# Nanobody substitutions against a helix-turn-helix type 11 protein

Target, a helix-turn-helix type 11 domain-containing protein from Gammaproteobacteria: MTSKPSKTQTSFLRRLLVAHLIENDCNTVLKIVKATGMPRRTAQDTIKALHEIEVIIEQYSKGKYRVIDWGAVNKVWIENNLTHVCNVLSYPCVELELNRRTLE

Starting nanobody (VHH): QVQLQESGGGLVQAGGSLRLSCAASGSTDSIIDMGWYRQAPGKLRELVAAIDTDGDTVYADSVKGRFTISRDNAKNTVYLQMNSLKAEDTAVYYCNAAANEDGDYREYWGQGTQVTVSS

Predicted starting complex, target first:
């Protein structure tokens, strides 16, 4: 078992993961919960906290989100490092890994 | 400002079926999803199923294929059809609604309804 990641690290990586999910059709609380297994409240709190890393989202319909501005976040890095992010957060994210299993 | 009223629990034989209902009243326009959690003695409350306003659903792995959540938008009511019930489904089932009220995320809970599955 690796050492426990800090709350700073998990908060940041969870925000990166949630922004990635919103961009890739998991753009509601329930879709995020389904993809990650995180509690519904955690998903909602993370959505609300995206502005703290300068990722701007909008709620364009009740409970539905889209990313408007990635700010300084490198979304390609997230795509290429999903396994690492899920491992640090201890989320199974199995469907995300299957979608990435082709070579990049 | 959301009130939830559950009904439909009870005692049922293993392999049987039950249908739970949860009607929402009050500030229902703020609701973004509704669903069901359950809690067995000595266990944590766990999500069973939820459905949002678009009809997207999530299910716990332990109930997939056996339980179906649905909604009646006109009545602000969600239903949980529970088929092929097992002893491990015995729990208090709680209706839950998540709402966005002026940017604040709120959760509302029903009183709970007992489901008991006998062998």
């Amino acid at each position: 078992m690796t050492s426990k990641p800090s709350k700073t690290q998990t908060s940041f990586l969870r925000r990166l993961l949630v922004a990635h999910l919103i961009e890739n059709d998991c753009n509601t609380v329930l879709k995020i919960v389904k993809a990650t297994g995180m509690p519904r409240r955690t998903a909602q709190d993370t959505i609300k906290a995206l502005h703290e890393i300068e990722v701007i989202i909008e709620q364009y319909s009740k409970g539905k989100y889209r990313v408007i501005d990635w700010g300084a976040v490198n979304k390609v890095w997230i795509e290429n490092n999903l396994t690492h992010v899920c491992n640090v957060l201890s989320y199974p994210c199995v469907e995300l890994e299957l979608n990435r299993r082709t070579l990049e | 400002q959301v009130q939830l009223q559950e009904s439909g629990g009870g005692l049922v034989q293993a392999g049987g079926s039950l249908r739970l209902s949860c009607a929402a009243s009050g500030s229902t326009d703020s609701i973004i999803d509704m669903g069901w959690y359950r809690q067995a003695p000595g266990k944590l409350r766990e999500l069973v199923a939820a459905i949002d306003t678009d009809g997207d659903t999530v299910y716990a792995d332990s109930v997939k294929g056996r339980f179906t959540i649905s909604r009646d938008n006109a009545k602000n009511t969600v239903y949980l059809q529970m088929n092929s019930l097992k002893a491990e489904d015995t729990a208090v089932y709680y209706c839950n609604a998540a709402a966005n009220e002026d940017g604040d995320y709120r959760e509302y809970w029903g009183q709970g309804t007992q489901v008991t599955v006998s062998s």

The site spanned the target's helical residues Val29, Leu30, Lys31, Val33, Lys34, Arg40, Gln44, Ile47 and Lys48, with nearby loops and strands including Thr28 and Lys62 to Tyr65. It mixed positive charge with exposed hydrophobic side chains.

All structures and binding effects here were computed, and none is an experimental result. Numbering is sequential along each chain, and residues not marked as the target's belong to the nanobody. Each design was built on, and compared with, the running best.

## 1. CDR1 and CDR3

With p.Ile32Lys and p.Tyr105Asn, predicted binding was far weaker, and no reliable pose emerged. Ile32 had rested against target Lys62 and Gly63, and Tyr105 against target Gln44. Added positive charge near a lysine, or loss of the ring, may have been responsible.

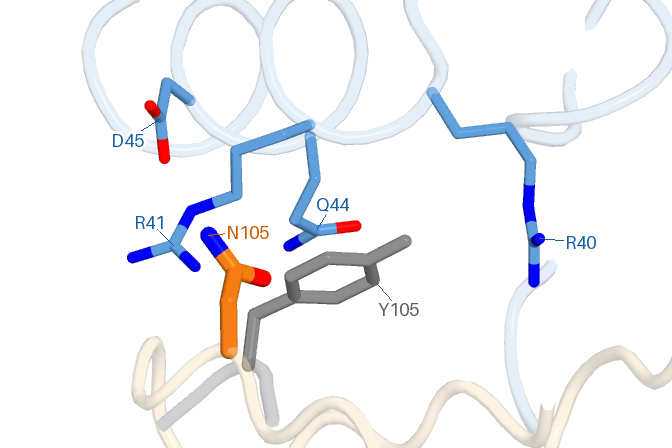
p.Tyr105Asn overlaid on the earlier pose near target Arg40, Arg41, Gln44 and Asp45, with the old side chain gray, the new one orange and target residues blue. The close-ups each come from a single predicted structure, whose polar contacts are dashed; some don't hold up in repeat predictions, and the text doesn't count them.

## 2. CDR2 and CDR3

Predicted affinity decreased sharply with p.Val58Lys and p.Ala97Asp, leaving the pose uncertain. Val58 had packed against target Leu30 and Lys34, where another lysine could be repelled. Ala97 had only grazed target Arg40.

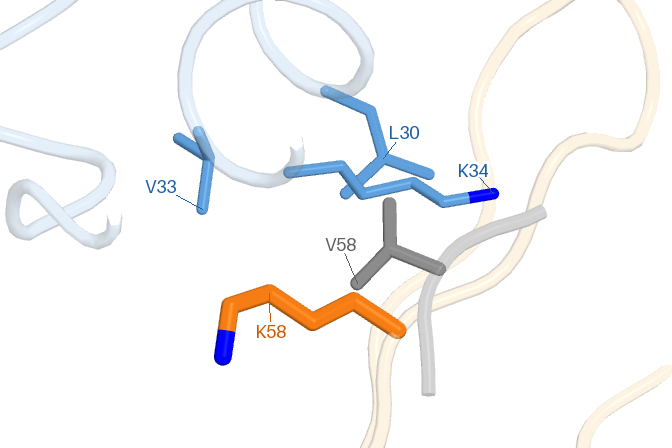
p.Val58Lys beside target Leu30, Val33 and Lys34.

## 3. CDR1 and CDR3

The substitutions p.Asp33Ser and p.Asn96Gly made the modelled interaction much weaker, with no dependable pose. Asp33 had formed a salt bridge with target Arg40, and Asn96 a hydrogen bond. Stripping both partners from that arginine plausibly cost the fit.

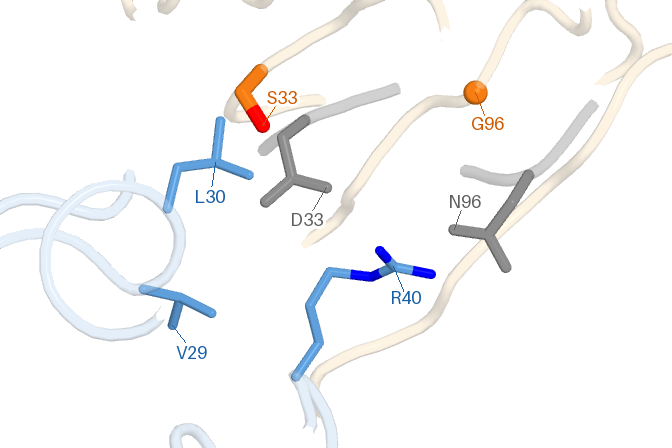
p.Asp33Ser and p.Asn96Gly near target Val29, Leu30 and Arg40.

## 4. CDR1 and CDR3

Combining p.Ile31Leu with p.Asn100Val left predicted binding about the same. Before and after, position 31 only brushed target Lys62, and position 100 target Gln59 and Tyr65, so little seemed to be at stake.

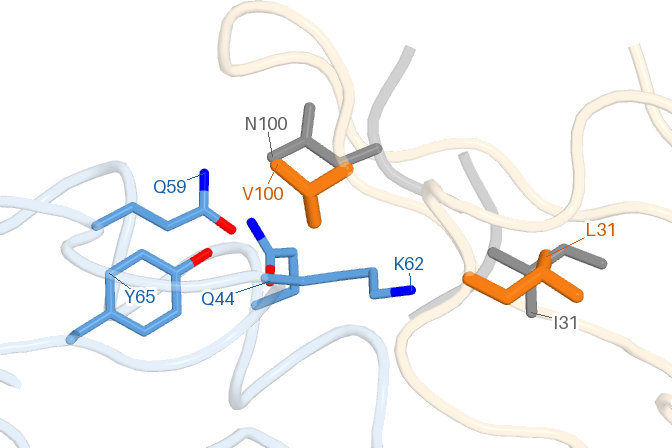
p.Asn100Val and p.Ile31Leu with target Gln44, Gln59, Lys62 and Tyr65.

## 5. CDR1 and CDR2

For p.Asp33Asn with p.Ile51Phe, predicted affinity decreased. Neutral Asn33 still lay against target Leu30 but offered target Arg40 a hydrogen bond in place of the salt bridge, a likely cost. Phe51, like isoleucine, hardly reached the target. The pose shifted, and new contacts elsewhere did not compensate.

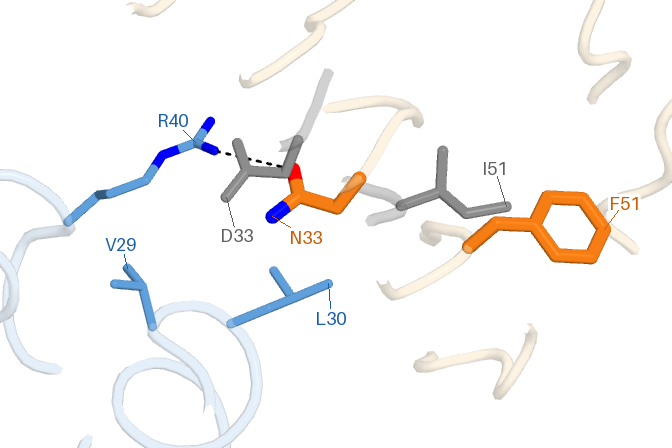
p.Asp33Asn and p.Ile51Phe near target Val29, Leu30 and Arg40.

## 6. CDR2

After p.Ile51Pro and p.Asp52Gly, the modelled interaction got far weaker and the nanobody could not be placed reliably. Glycine removed the side chain that had packed against target Leu30, while proline may have distorted the start of CDR2.

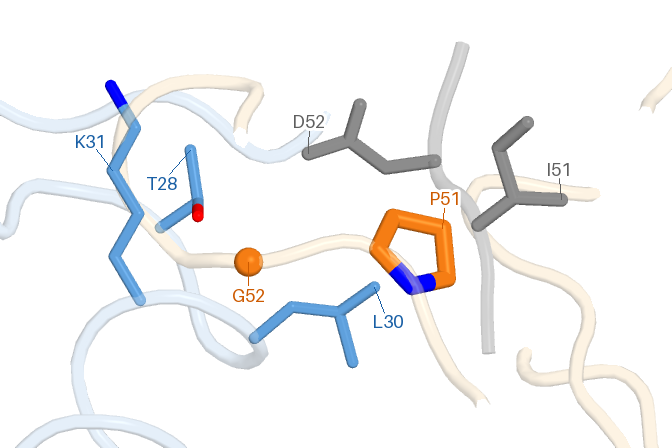
p.Asp52Gly and p.Ile51Pro overlaid on the earlier pose by target Thr28, Leu30 and Lys31.

## 7. CDR1 and CDR2

Predicted binding was much weaker with p.Asp33Gln and p.Thr53Ser, and no convincing pose was found. Thr53 had made only marginal contact with target Lys62, so losing the charge opposite target Arg40 seemed the likelier cause.

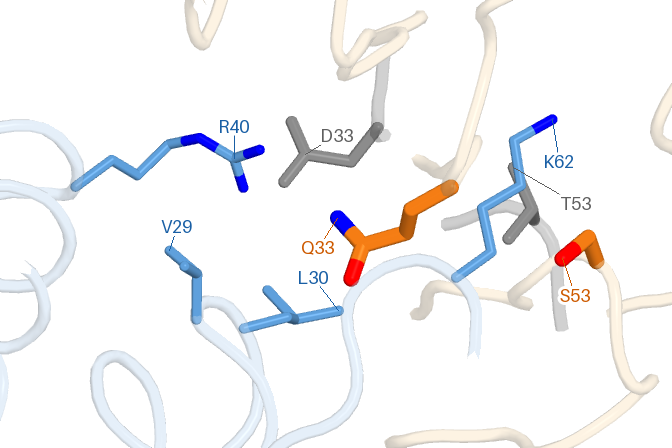
p.Asp33Gln and p.Thr53Ser with target Val29, Leu30, Arg40 and Lys62.

## 8. CDR2 and CDR3

The pair p.Val58Asp and p.Asn96Glu decreased predicted affinity. Glu96 turned a hydrogen bond with target Arg40 into a salt bridge, but Asp58 gave up valine's packing against target Leu30 and Lys34. Asp33 also came away from that leucine. Lost packing apparently outweighed the added charge pairing.

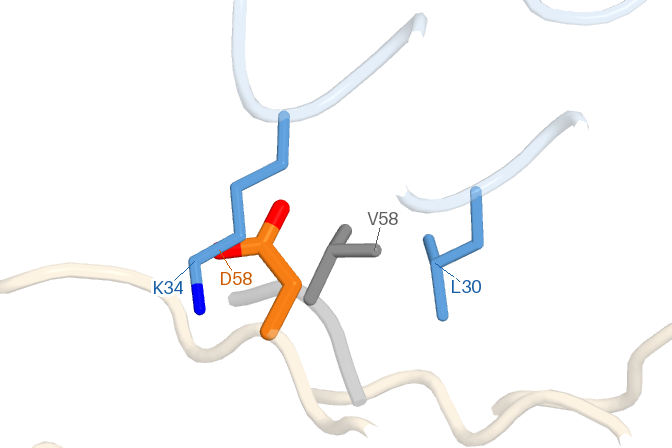
p.Val58Asp beside target Leu30 and Lys34.

## 9. CDR1 and CDR2

With p.Ile32Gly and p.Ile51Val, predicted binding was stronger. Gly32 lost most of isoleucine's contact with target Lys62 and Gly63, and Val51 stayed peripheral. Elsewhere, Asp52 gained packing against target Thr28 and Asp54 a salt bridge with target Lys31, although Asp29 lost its backbone hydrogen bond to target Lys62. Smaller side chains may have let CDR2 settle closer. Both substitutions entered the running best.

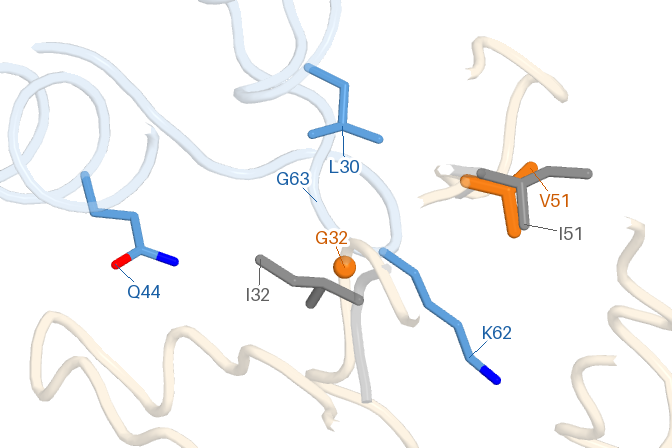
p.Ile32Gly and p.Ile51Val with target Leu30, Gln44, Lys62 and Gly63.

## 10. CDR1 and CDR3

Introducing p.Asp33Glu and p.Tyr105Pro made the modelled interaction far weaker. In the running best, Tyr105 lay against target Gln44, Ile47 and Lys48 and hydrogen-bonded to target Tyr65. The nanobody now adopted a different pose, with Pro105 against target Asp45 and Thr46. Glu33 still paired with target Arg40, which pointed toward the missing ring as a cause.

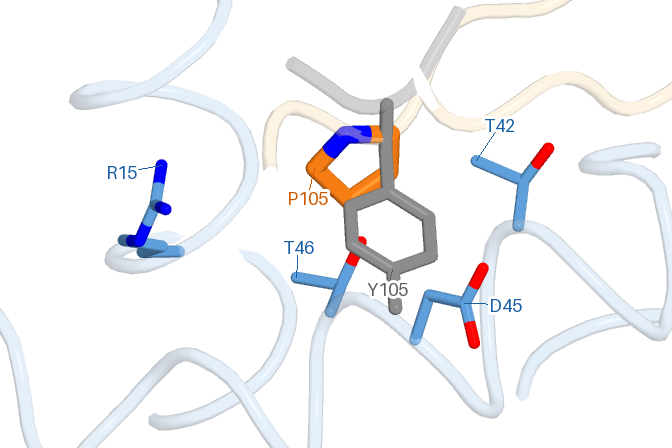
p.Tyr105Pro near target Arg15, Thr42, Asp45 and Thr46, with the old binder overlaid on the new pose.

## 11. CDR2 and CDR3

Predicted affinity increased with p.Val58Ile and p.Tyr105Phe. The larger Ile58 packed against target Leu30 and Val33, which valine had by then only skimmed. Phe105 gave up the hydrogen bond to target Tyr65 but rested on target Val29, Gln44 and Ile47. Asp104 regained a salt bridge with target Lys48, while Glu107 lost one with target Arg41. A closer hydrophobic fit probably helped, and this design became the running best.

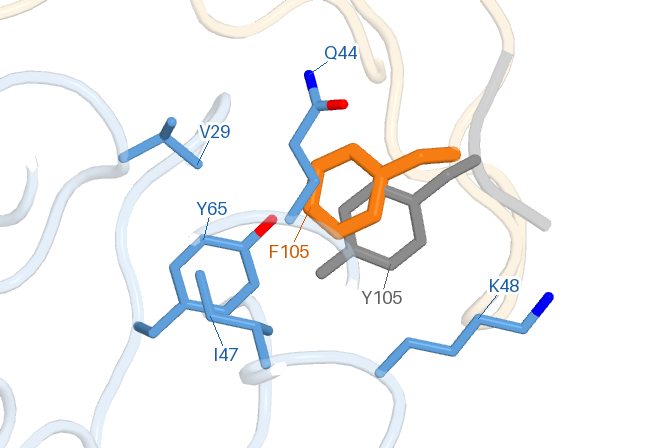
p.Tyr105Phe among target Val29, Gln44, Ile47, Lys48 and Tyr65.

## 12. CDR2

The design carrying p.Asp56Arg and p.Thr57Phe had far weaker predicted binding and no trustworthy pose. Asp56 had formed a salt bridge with target Lys31, so reversing its charge likely brought repulsion. The bulky Phe57 may also have disturbed that position's backbone hydrogen bond to target Lys34.

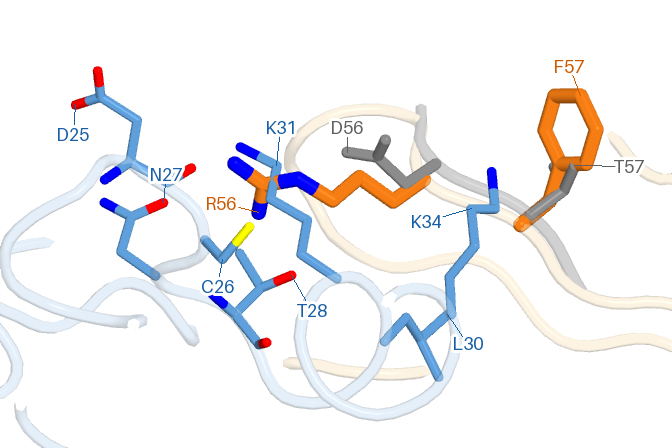
p.Asp56Arg and p.Thr57Phe overlaid on the earlier pose near target Thr28, Leu30, Lys31 and Lys34.

## 13. CDR2

The modelled interaction was essentially unchanged by p.Thr53Trp and p.Asp54Tyr. Trp53 kept the packing against target Lys62 but lost the hydrogen bond to its backbone. Tyr54 traded salt bridges with target Lys31 and Lys64 for broader packing and hydrogen bonds to target Ser61 and Lys62. Gains and losses appeared to cancel.

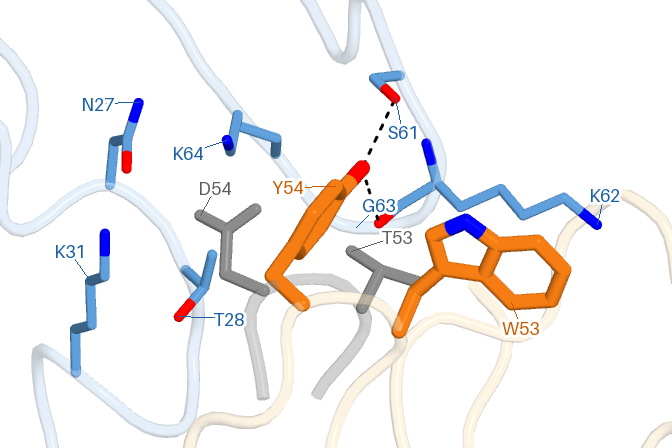
p.Asp54Tyr and p.Thr53Trp by target Thr28, Lys31, Ser61, Lys62 and Lys64.

## 14. CDR1 and CDR3

With p.Asp33Phe and p.Asp104Gln, predicted affinity decreased greatly and the pose was unresolved. The aspartates had paired with target Arg40 and Lys48 respectively, and neither neutral replacement could supply that attraction.

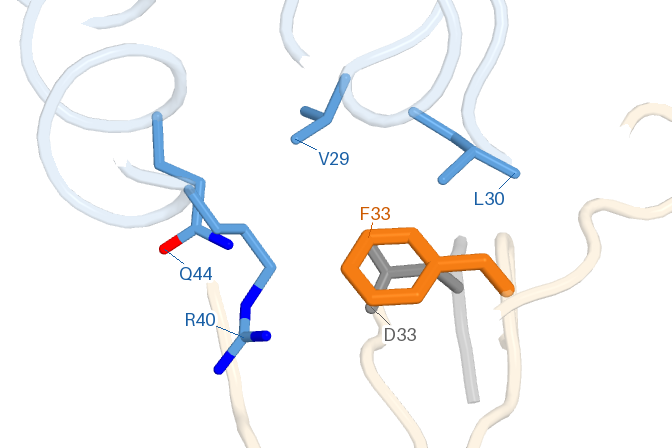
p.Asp33Phe near target Val29, Leu30, Arg40 and Gln44.

## 15. CDR1 and CDR2

Predicted binding held roughly steady with p.Asp33Glu and p.Ile58Leu. Glu33 kept the negative charge but only grazed target Arg40, without a salt bridge. Leu58 packed against target Leu30 but no longer Val33. A new salt bridge between Asp56 and target Lys34 may have offset these losses.

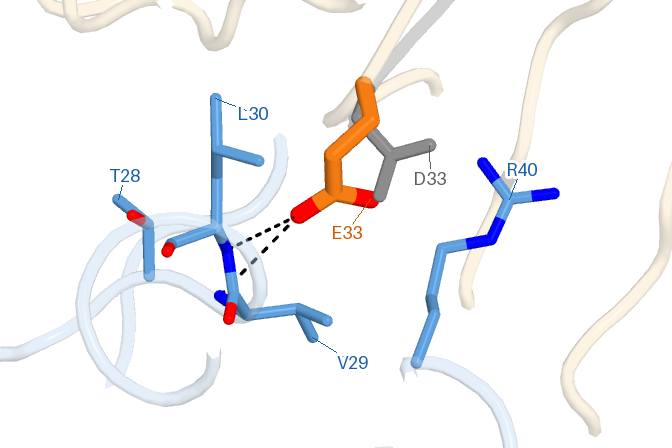
p.Asp33Glu beside target Thr28, Val29, Leu30 and Arg40.

## 16. CDR1 and CDR2

The modelled interaction got much weaker under p.Asp33Thr and p.Asp52Ala, with no credible pose. Both aspartates had packed against target Leu30, with Asp33 also pairing with target Arg40 and Asp52 hydrogen-bonding to target Thr28. Removing both acids probably undermined the center of the interface.

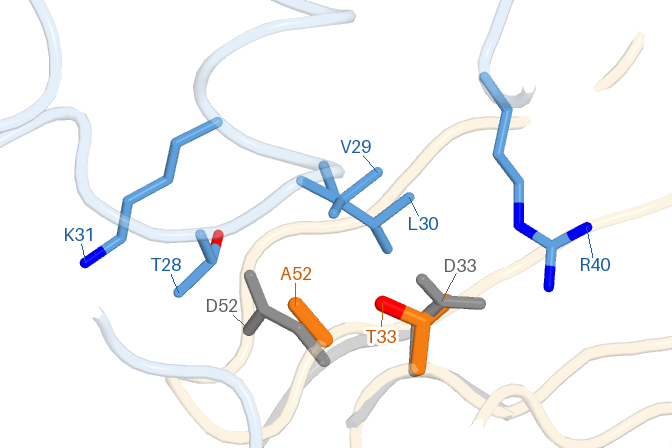
p.Asp33Thr and p.Asp52Ala overlaid on the earlier pose by target Thr28, Leu30, Lys31 and Arg40.

## 17. CDR3

Together, p.Asn96Ala and p.Ala98Phe increased predicted affinity. Ala96 made no lasting contact, and target Arg40 lost its hydrogen bonds from Asn96 and Tyr37. However, Phe98 packed against that arginine, which Ala98 had scarcely reached, and aromatic rings suit arginine's flat, charged end. Asp33 gained a hydrogen bond to the backbone of target Leu30, and Asp52 a salt bridge with target Lys31. Both substitutions were kept.

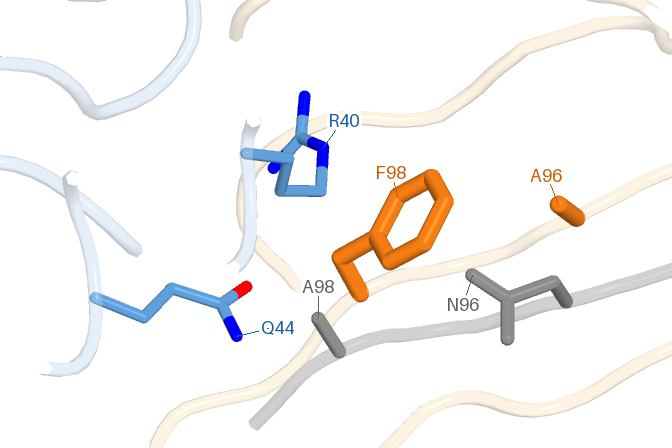
p.Ala98Phe and p.Asn96Ala with target Arg40 and Gln44.

## The resulting nanobody

Design 17 was the best overall, with a confidently modelled interface and far stronger predicted binding than the start. It carried p.Ile32Gly, p.Ile51Val, p.Val58Ile, p.Asn96Ala, p.Ala98Phe and p.Tyr105Phe.

Final sequence: QVQLQESGGGLVQAGGSLRLSCAASGSTDSIGDMGWYRQAPGKLRELVAAVDTDGDTIYADSVKGRFTISRDNAKNTVYLQMNSLKAEDTAVYYCAAFANEDGDFREYWGQGTQVTVSS

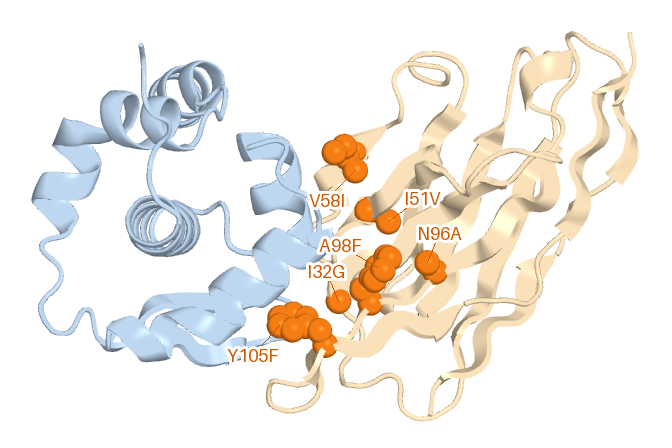
The final complex, with the target pale blue, the nanobody pale orange and side chains that differ from the start as orange spheres.

## What the predictions favored

Substitutions were always tested in pairs, so preferences at single positions remained inferences. The predictions favored acidic side chains facing the target's positive charges: Asp33 at target Arg40, and Asp52, Asp54 and Asp56 along target Lys31, Lys34 and Lys64. Glutamate was tolerated at 33 in one pairing, as were aromatics at 53 and 54.

Around those charges, they favored a branched hydrophobic residue at 58 against target Leu30, phenylalanine at 98 against target Arg40, and an aromatic ring at 105 over target Gln44, Ile47 and Lys48. Smaller residues at 32, 51 and 96 accompanied gains.

They disfavored designs that neutralized position 33, shortened 52, put either charge at 58, added positive charge at 32 or 56, placed proline at 51, or removed the ring at 105.